Substitutions in an antibody Fv against a MarR family regulator

The starting design was an antibody Fv modelled against a MarR family transcriptional regulator from Natrialbaceae, possibly a single domain of that protein. All structures and binding effects here were computed, not measured.

Target: MGTALVTMSSQKQRSEPRIEPIPDELDSAQAKLVYLCLEATGGATADDLGDLLAMKQLSILSLLNTLSSEDLIERRGEEYVVAN

Starting design: VH: EVQLQESGPSLVKPSQTLSLTCSVTGDSVSRGSWSWIRKFPGNKLEYMGYISYGGSTDYHPSLKSRISITRDTSKNQYYLQLNSVTTEDTATYYCASGNLRVWGAGTTVTVSS VL: DIVLTQSPATLSVTPGDSVSLSCRASQSLGLALHWYQQKSHESPRLLIKYTSLLHSGIPSRFSGSGSGTDFTLSINSVETEDFGMYFCQQGRGQPYTFGGGTKLEIK

In silico complex, binder last:
């Protein structure tokens, strides 16, 4: 897994800036960002993720719930880690 | 506020089992992840392993054959058991939260005949 | 195991001096490098988490920087309460490992 995903921030892949309804890929992009941050940190609390990513706590918790429901992360006490 | 306190023998003979208890106050042991760390003479720190809030464990590979970390939620305690100790296991043992932010005071264990 | 090498082993300073302590990792850690202080007869205390994030309650004279394999703990204007041992710890992968420590002592 490693750090290869960190460089993929996919920013340049976005087709053309026409306004569409909020796409599923936006939600996926934020979830991907949280996942990559957990990989880079080796695990973090929701509070630390909010500080590191400059995101609101409710957004972090919602994304963590999504990632956990997909078995991509797991909780270790107060911290979340990438699942094995 | 979470507080941790180690207890157990200060002297253990070679080949015996070292058993330590960590008493947790200020949180339920079932809601947290909990670790054991030791500090050898000469200030070398070694992370020994942890038990997750779900009860699964992960151990340092060099200790895996002889270490056990368990918990008792009714007593709000978790435990270290280290089998077949040698003088190389002489160290100060700490219990700590899984994220290593809260540490117990430490208990020094000497392995000597 | 990921090896962390701290230097110098001992750093002798006068209160008011500014200092930097080094931690070098045997492989890239991303952001997963943390710093602890341990004074005599005390347990370790977390200072800096995730390379540069100051832990709650820690004085702002402490700061952390670095990336990849080279990390630095800086203390701006050392105070008498700062003398003791400093350890880095990697949280990138199990087993977690610690550096050998730097002793900060009064000159």
């Amino acid at each position: 897994m490693g750090t290869a995903l960190v460089t993929m921030s996919s920013q340049k892949q976005r087709s053309e800036p026409r306004i569409e309804p909020i796409p599923d890929e936006l939600d996926s992009a934020q979830a991907k960002l949280v996942y990559l941050c957990l990989e880079a940190t080796g695990g973090a609390t929701a509070d630390d993720l909010g500080d590191l990513l400059a995101m609101k706590q409710l957004s972090i918790l919602s994304l963590l719930n999504t990632l956990s429901s997909e078995d991509l992360i797991e909780r270790r006490g107060e911290e979340y880690v990438v699942a094995n | 506020e979470v507080q941790l306190q180690e207890s157990g023998p200060s002297l253990v003979k070679p080949s015996q089992t070292l058993s330590l208890t960590c008493s947790v106050t200020g949180d339920s042991v079932s809601r947290g992840s909990w670790s054991w760390i030791r500090k050898f003479p000469g200030n070398k720190l070694e992370y020994m392993g942890y038990i997750s809030y779900g009860g699964s464990t992960d151990y340092h590979p060099s200790l895996k054959s002889r270490i056990s970390i368990t918990r008792d939620t009714s007593k709000n305690q978790y435990y270290l058991q280290l089998n077949s100790v040698t003088t190389e296991d002489t160290a100060t043992y700490y219990c700590a939260s899984g994220n290593l932010r809260v540490w117990g005071a430490g208990t020094t264990v000497t392995v000597s005949s | 195991d990921i090896v962390l090498t701290q230097s110098p082993a001992t750093l002798s300073v006068t209160p008011g001096d500014s200092v930097s302590l080094s931690c070098r990792a045997s492989q890239s850690l991303g952001l997963a490098l943390h710093w602890y202080q341990q004074k005599s007869h005390e347990s370790p205390r977390l200072l800096i988490k995730y390379t540069s994030l100051l832990h709650s309650g820690i004085p702002s004279r402490f700061s952390g920087s670095g990336s990849g394999t080279d990390f630095t703990l800086s203390i701006n204007s050392v105070e008498t309460e700062d003398f003791g041992m400093y350890f880095c710890q990697q949280g990138r992968g199990q087993p977690y490992t610690f550096g050998g420590g730097t002793k900060l002592e009064i000159k």

H: and L: mark the heavy and light chains, each numbered sequentially, and unprefixed residues belong to the target.

The light chain covered a stretch of helix and loop. L:Leu31 lay against Ala40 with a backbone-to-backbone hydrogen bond, and L:Ala32 touched Thr41. L:Tyr50 packed against Thr41, Ala44, Asp48 and Leu52 and hydrogen-bonded to the Gly43 backbone, while L:Leu53 met Asp51 and Leu52. L:Lys49 and H:Arg101 formed salt bridges with Asp48. At a neighboring strand, H:Tyr53 rested on Arg75 and L:Tyr96 hydrogen-bonded to Arg76. This design was the first parent sequence.

For H:Arg101 to Tyr, the prediction was that binding stayed flat. The CDR-H3 salt bridge to Asp48 became a hydrogen bond and the pose shifted, so a neutral donor apparently could serve this carboxylate too. The parent sequence stayed.

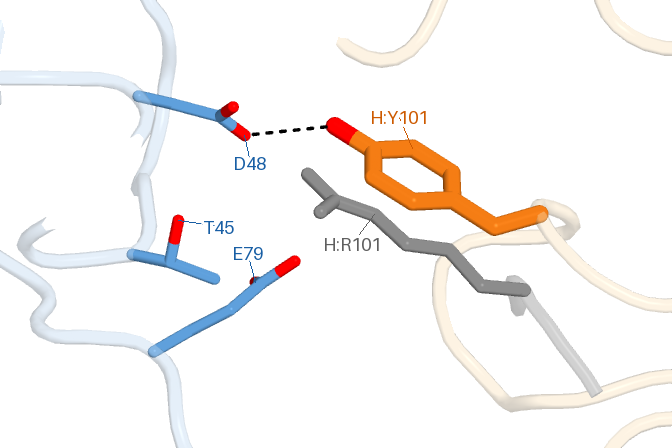
H:Arg101 to Tyr near target Thr45, Asp48 and Glu79, with the old side chain gray, the new one orange and target residues blue. Only one of the repeated predictions is pictured each time, with dashes for its possible hydrogen bonds; a bond that most other predictions lack is treated as absent in the text.

With H:Ser33 to Arg, predicted affinity worsened. The CDR-H1 serine had only grazed Arg76, and the variant could not be placed reliably. Repulsion between the arginines may have been responsible, and the substitution was dropped.

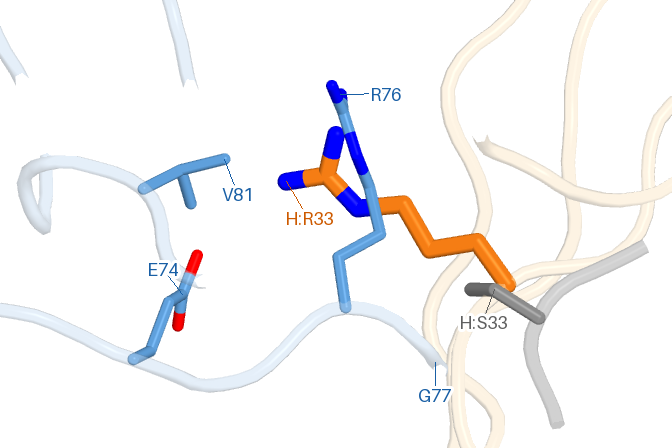
H:Ser33 to Arg, overlaid on the parent pose near target Glu74, Arg76 and Gly77.

Together, H:Ser33 to Tyr, H:Asn99 to His, L:Leu31 to Ile and L:Gln94 to Glu were computed to be unfavorable and were not kept. Among the original residues, only L:Leu31 had a firm contact, at Ala40. The new pose was uncertain, and no single substitution could be blamed.

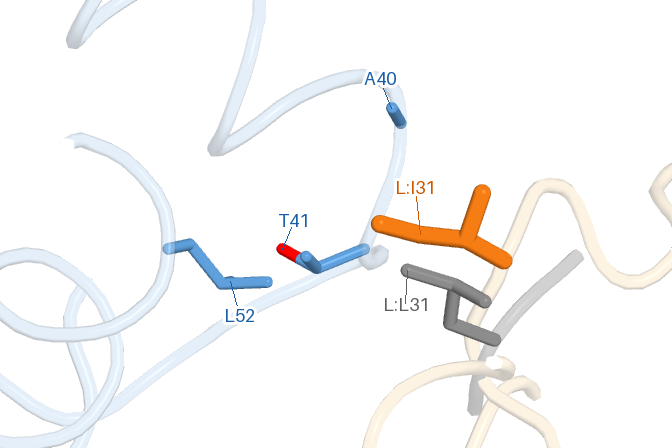
L:Leu31 to Ile near target Ala40, Thr41 and Leu52.

L:Gly30 to Ser came out about equivalent to the parent sequence in predicted binding. The CDR-L1 serine packed against Ala40, which glycine had barely reached, but H:Tyr53 lost Arg75. The gain and loss may have cancelled, and glycine stayed.

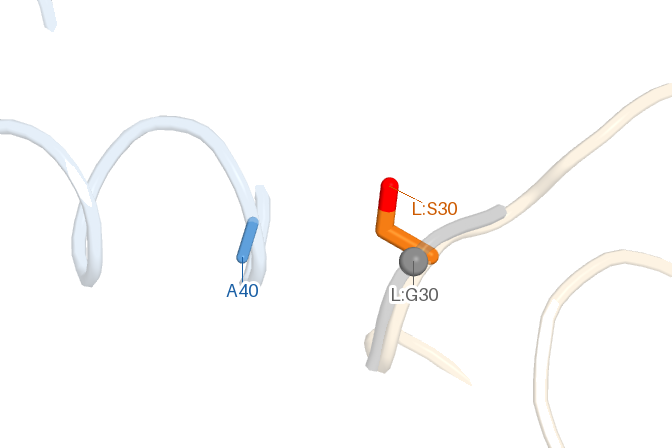
L:Gly30 to Ser beside target Ala40.

The design with H:Ser33 to Arg, H:Tyr53 to Val, L:Tyr50 to Thr and L:Tyr96 to Phe was predicted to underperform the parent sequence and was discarded. No dependable pose emerged. It removed the rings contacting Arg75 and the Thr41-to-Leu52 surface, along with the hydroxyl bonded to Arg76, but it also included an arginine already unfavorable alone.

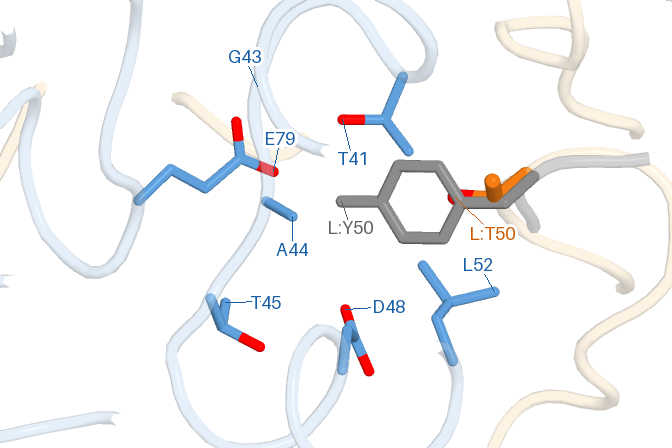
L:Tyr50 to Thr, overlaid on the parent pose near target Thr41, Ala44, Asp48 and Leu52.

For H:Ser33 to Ala, H:Tyr50 to Arg, H:Tyr53 to Arg and L:Ala32 to Asn, predicted binding went down. The pose was unresolved. Both CDR-H2 tyrosines had been near Arg75 or Arg76, so added positive charge plausibly hurt, though asparagine could also have crowded Thr41. None was retained.

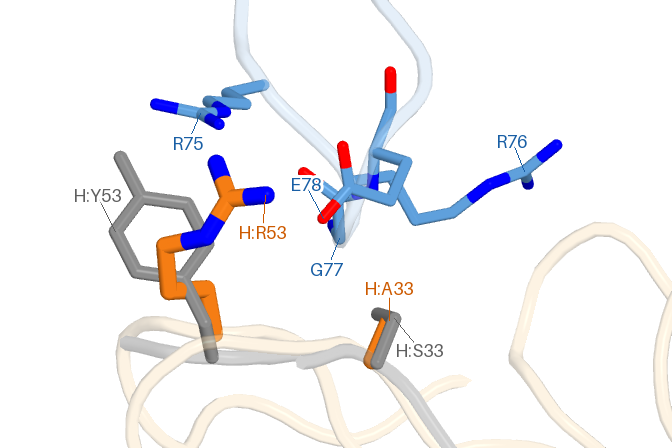
H:Tyr53 to Arg and H:Ser33 to Ala, overlaid on the parent pose near target Arg75 through Glu78.

With H:Ser33 to Tyr alone, predicted affinity improved. Where serine had hardly reached Arg76, tyrosine packed against it and formed a hydrogen bond, although H:Tyr53 lost its packing on Arg75. An uncharged ring with a polar tip seemed to suit this spot, and the earlier setback involving it probably came from the accompanying substitutions. This became the parent sequence.

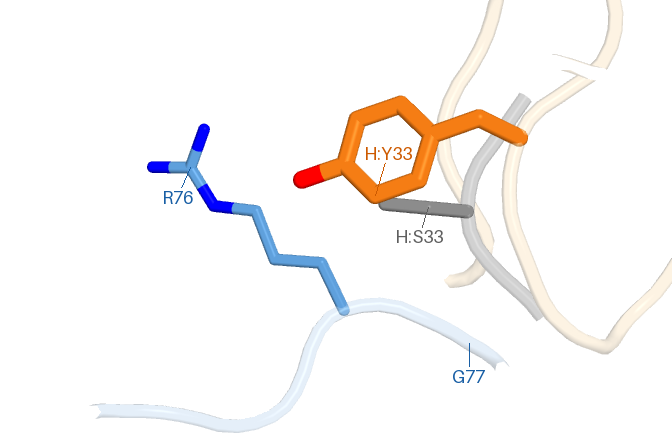
H:Ser33 to Tyr beside target Arg76 and Gly77.

The combination of L:Leu29 to Gln, L:Tyr50 to Arg, L:Leu53 to Phe and L:Gly91 to Lys was computed to be strongly unfavorable and was set aside. It had no trustworthy pose. L:Leu29 and L:Gly91 had made only glancing contacts, so disrupted CDR-L2 packing around Asp48 and Leu52 was the likelier cause.

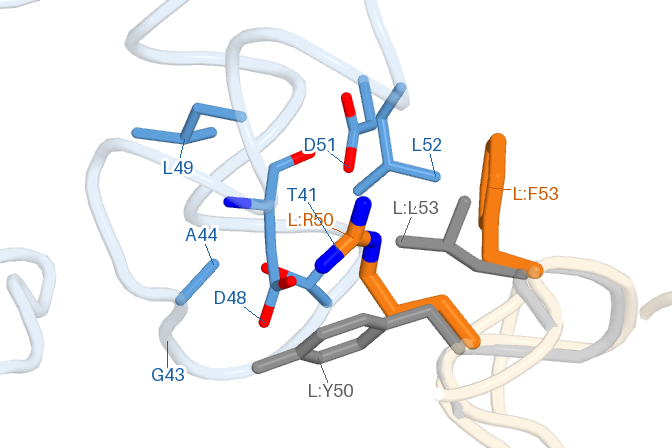
L:Tyr50 to Arg and L:Leu53 to Phe, overlaid on the parent pose near target Thr41, Asp48, Asp51 and Leu52.

H:Gly32 to Glu, H:Asn99 to Arg, H:Arg101 to Lys and L:Gly91 to Leu gave predicted binding about equivalent to the parent sequence, which stayed. H:Arg99 gained a salt bridge to Glu79 and a hydrogen bond to the Gly42 backbone, H:Lys101 preserved the bridge to Asp48, and L:Leu91 only brushed Gly42. H:Glu32 bonded to the Glu78 backbone but brought like charges together, perhaps offsetting the gains.

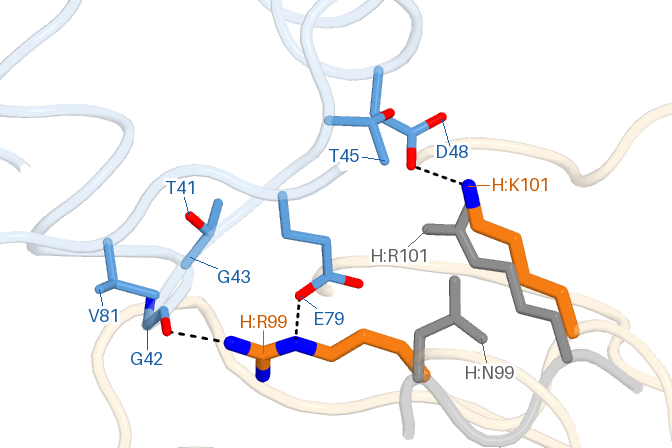
H:Asn99 to Arg and H:Arg101 to Lys near target Gly42, Gly43, Asp48 and Glu79.

The design with H:Gly32 to Ser, L:Ala32 to Thr, L:Tyr50 to Arg and L:Arg92 to Glu was predicted to fall far short of the parent sequence and was dropped. Its placement was uncertain. It again removed the L:Tyr50 ring, but also enlarged the residue against Thr41 and put an acid where L:Arg92 had bonded to the Glu39 backbone. Any of these could have mattered.

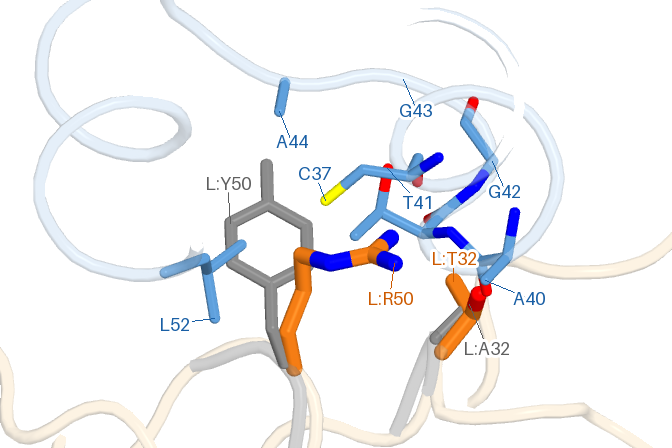
L:Tyr50 to Arg and L:Ala32 to Thr, overlaid on the parent pose near target Ala40, Thr41, Ala44 and Leu52.

For H:Gly32 to Asn, predicted binding went up. Glycine had skimmed Gly77, and asparagine only skimmed Gly77 and Glu78, but neighboring H:Tyr33 gained a hydrogen bond to Glu79. The benefit may therefore have come from how CDR-H1 sat. This became the parent sequence.

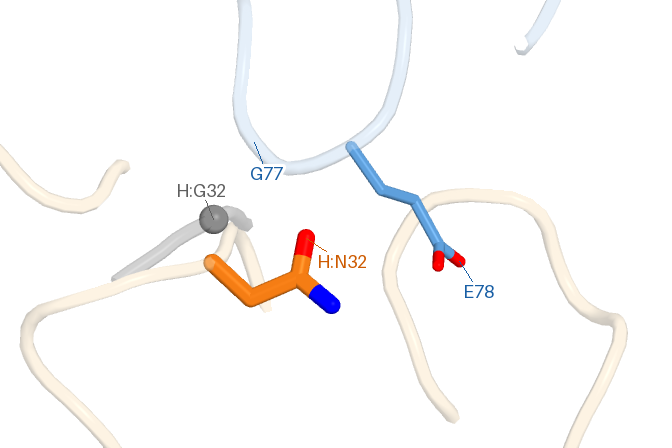
H:Gly32 to Asn near target Gly77 and Glu78.

With H:Tyr33 to Ser, H:Tyr53 to Ser, L:Leu31 to Ile and L:Leu53 to Tyr, predicted affinity worsened sharply. The serines gave up the tyrosines' contacts along Arg75 to Glu79, retaining only faint touches. L:Ile31 lost Ala40, and L:Tyr53 kept Asp51 but lost Asp48 and Leu52. The pose shifted, and new polar contacts, including a salt bridge from L:Lys49 to Asp51, evidently did not compensate. The parent sequence stayed.

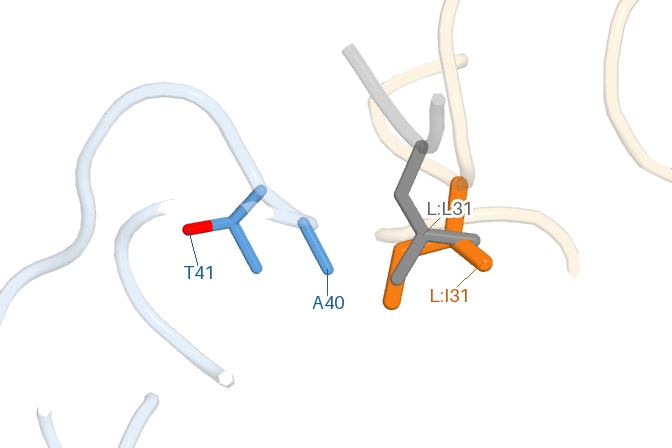
L:Leu31 to Ile beside target Ala40 and Thr41.

H:Arg31 to Ser was computed to be unfavorable and was not kept. Either residue made only marginal contact with Gly77, so the contacts did not explain the decline.

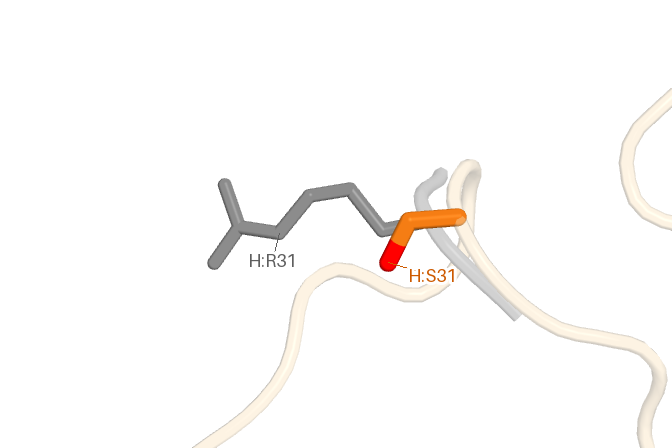
H:Arg31 to Ser, with no target residue close enough to draw.

H:Arg31 to Ser, H:Tyr53 to Ser, L:Leu29 to Ile and L:Gly91 to Arg together gave far better predicted binding than the parent sequence, and this design replaced it. H:Ser31 and L:Ile29 remained peripheral, H:Ser53 lost the tyrosine's hold on Arg75 through Gly77, and L:Arg91 came near the like-charged Arg76. The gains appeared elsewhere: H:Tyr33 packed against Glu79, and H:Asn99 hydrogen-bonded to it. L:Tyr50 exchanged its Gly43 hydrogen bond for one to Asp48, while L:Leu31 lost a contact with Thr41. The interface may have settled more favorably as a whole, but no one substitution could be credited.

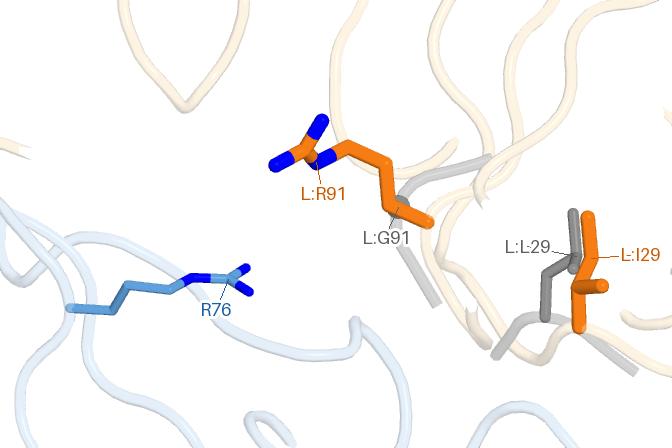
L:Gly91 to Arg and L:Leu29 to Ile with target Arg76, the old binder overlaid on the new pose.

The design with L:Tyr50 to Trp was predicted to bind far more weakly than the parent sequence and was discarded. It yielded no reliable pose. Tryptophan is bulkier and lacks the hydroxyl, so it probably could not reproduce tyrosine's fit among Thr41, Ala44, Asp48 and Leu52 or its hydrogen bond.

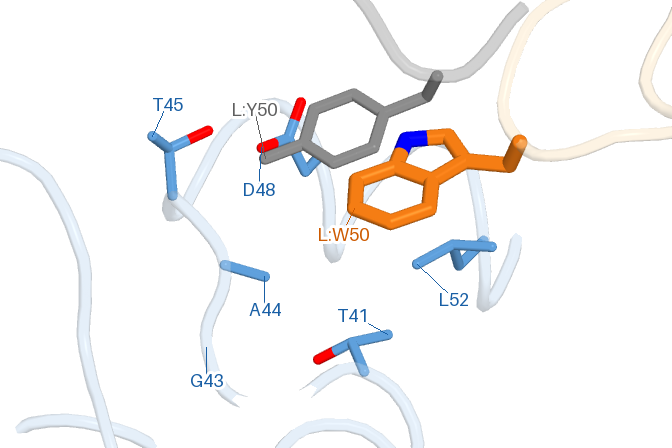
L:Tyr50 to Trp near target Thr41, Ala44, Asp48 and Leu52.

For L:Thr51 to Ile, predicted binding stayed flat. Neither side chain engaged the target steadily. L:Tyr50 switched its hydrogen bond back to Gly43, L:Leu31 regained Thr41, H:Asn99 lost its bond to Glu79, and L:Arg91 was no longer close to Arg76. These changes seemingly balanced, and threonine stayed.

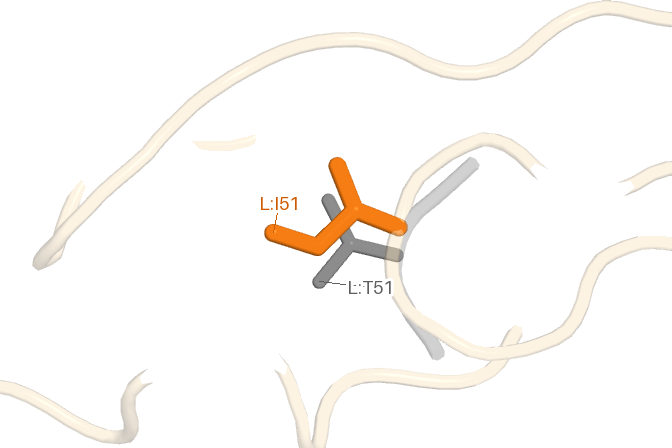
L:Thr51 to Ile, with no target residue close enough to draw.

The best design overall carried H:Arg31 to Ser, H:Gly32 to Asn, H:Ser33 to Tyr, H:Tyr53 to Ser, L:Leu29 to Ile and L:Gly91 to Arg. Its interface was modelled with confidence, and its predicted binding was far better than that of the starting design.

Final design: VH: EVQLQESGPSLVKPSQTLSLTCSVTGDSVSSNYWSWIRKFPGNKLEYMGYISSGGSTDYHPSLKSRISITRDTSKNQYYLQLNSVTTEDTATYYCASGNLRVWGAGTTVTVSS VL: DIVLTQSPATLSVTPGDSVSLSCRASQSIGLALHWYQQKSHESPRLLIKYTSLLHSGIPSRFSGSGSGTDFTLSINSVETEDFGMYFCQQRRGQPYTFGGGTKLEIK

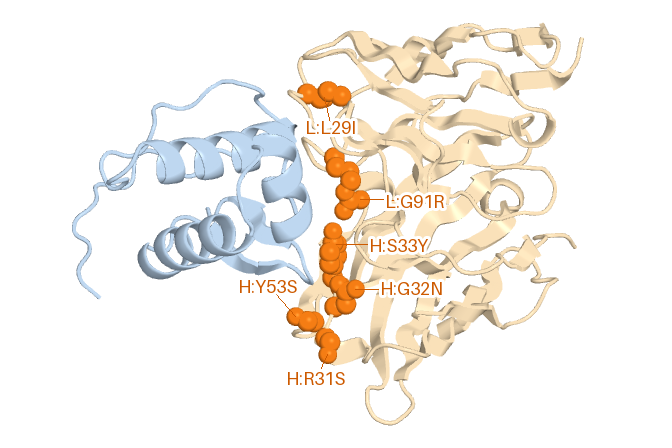
The final complex, with the target pale blue, the binder pale orange and side chains that differ from the start as orange spheres.

On the helical side, the predictions favored keeping L:Tyr50 across Thr41, Ala44, Asp48 and Leu52. Every design replacing it lost ground, although only tryptophan was tried alone. They also favored retaining L:Leu31, L:Ala32 and L:Leu53 for nonpolar packing, on weaker evidence from combined substitutions. Asp48 was paired with L:Lys49 and position H:101, where arginine, lysine or tyrosine appeared acceptable.

On the strand side, the predictions favored H:Tyr33 spanning Arg76 and Glu79, with neutral H:Asn32 beside it. H:Asn99 supplied a further hydrogen bond to Glu79, and H:Tyr50 and L:Tyr96 held Arg76, while the ring at H:53 was dispensable in the final combination. The substitutions to avoid were arginine at H:33, tryptophan at L:50 and serine at H:31 on its own. Like charges near Arg76 or Glu78 called for caution, though the best design accommodated L:Arg91, and extra contacts alone did not ensure better predicted binding.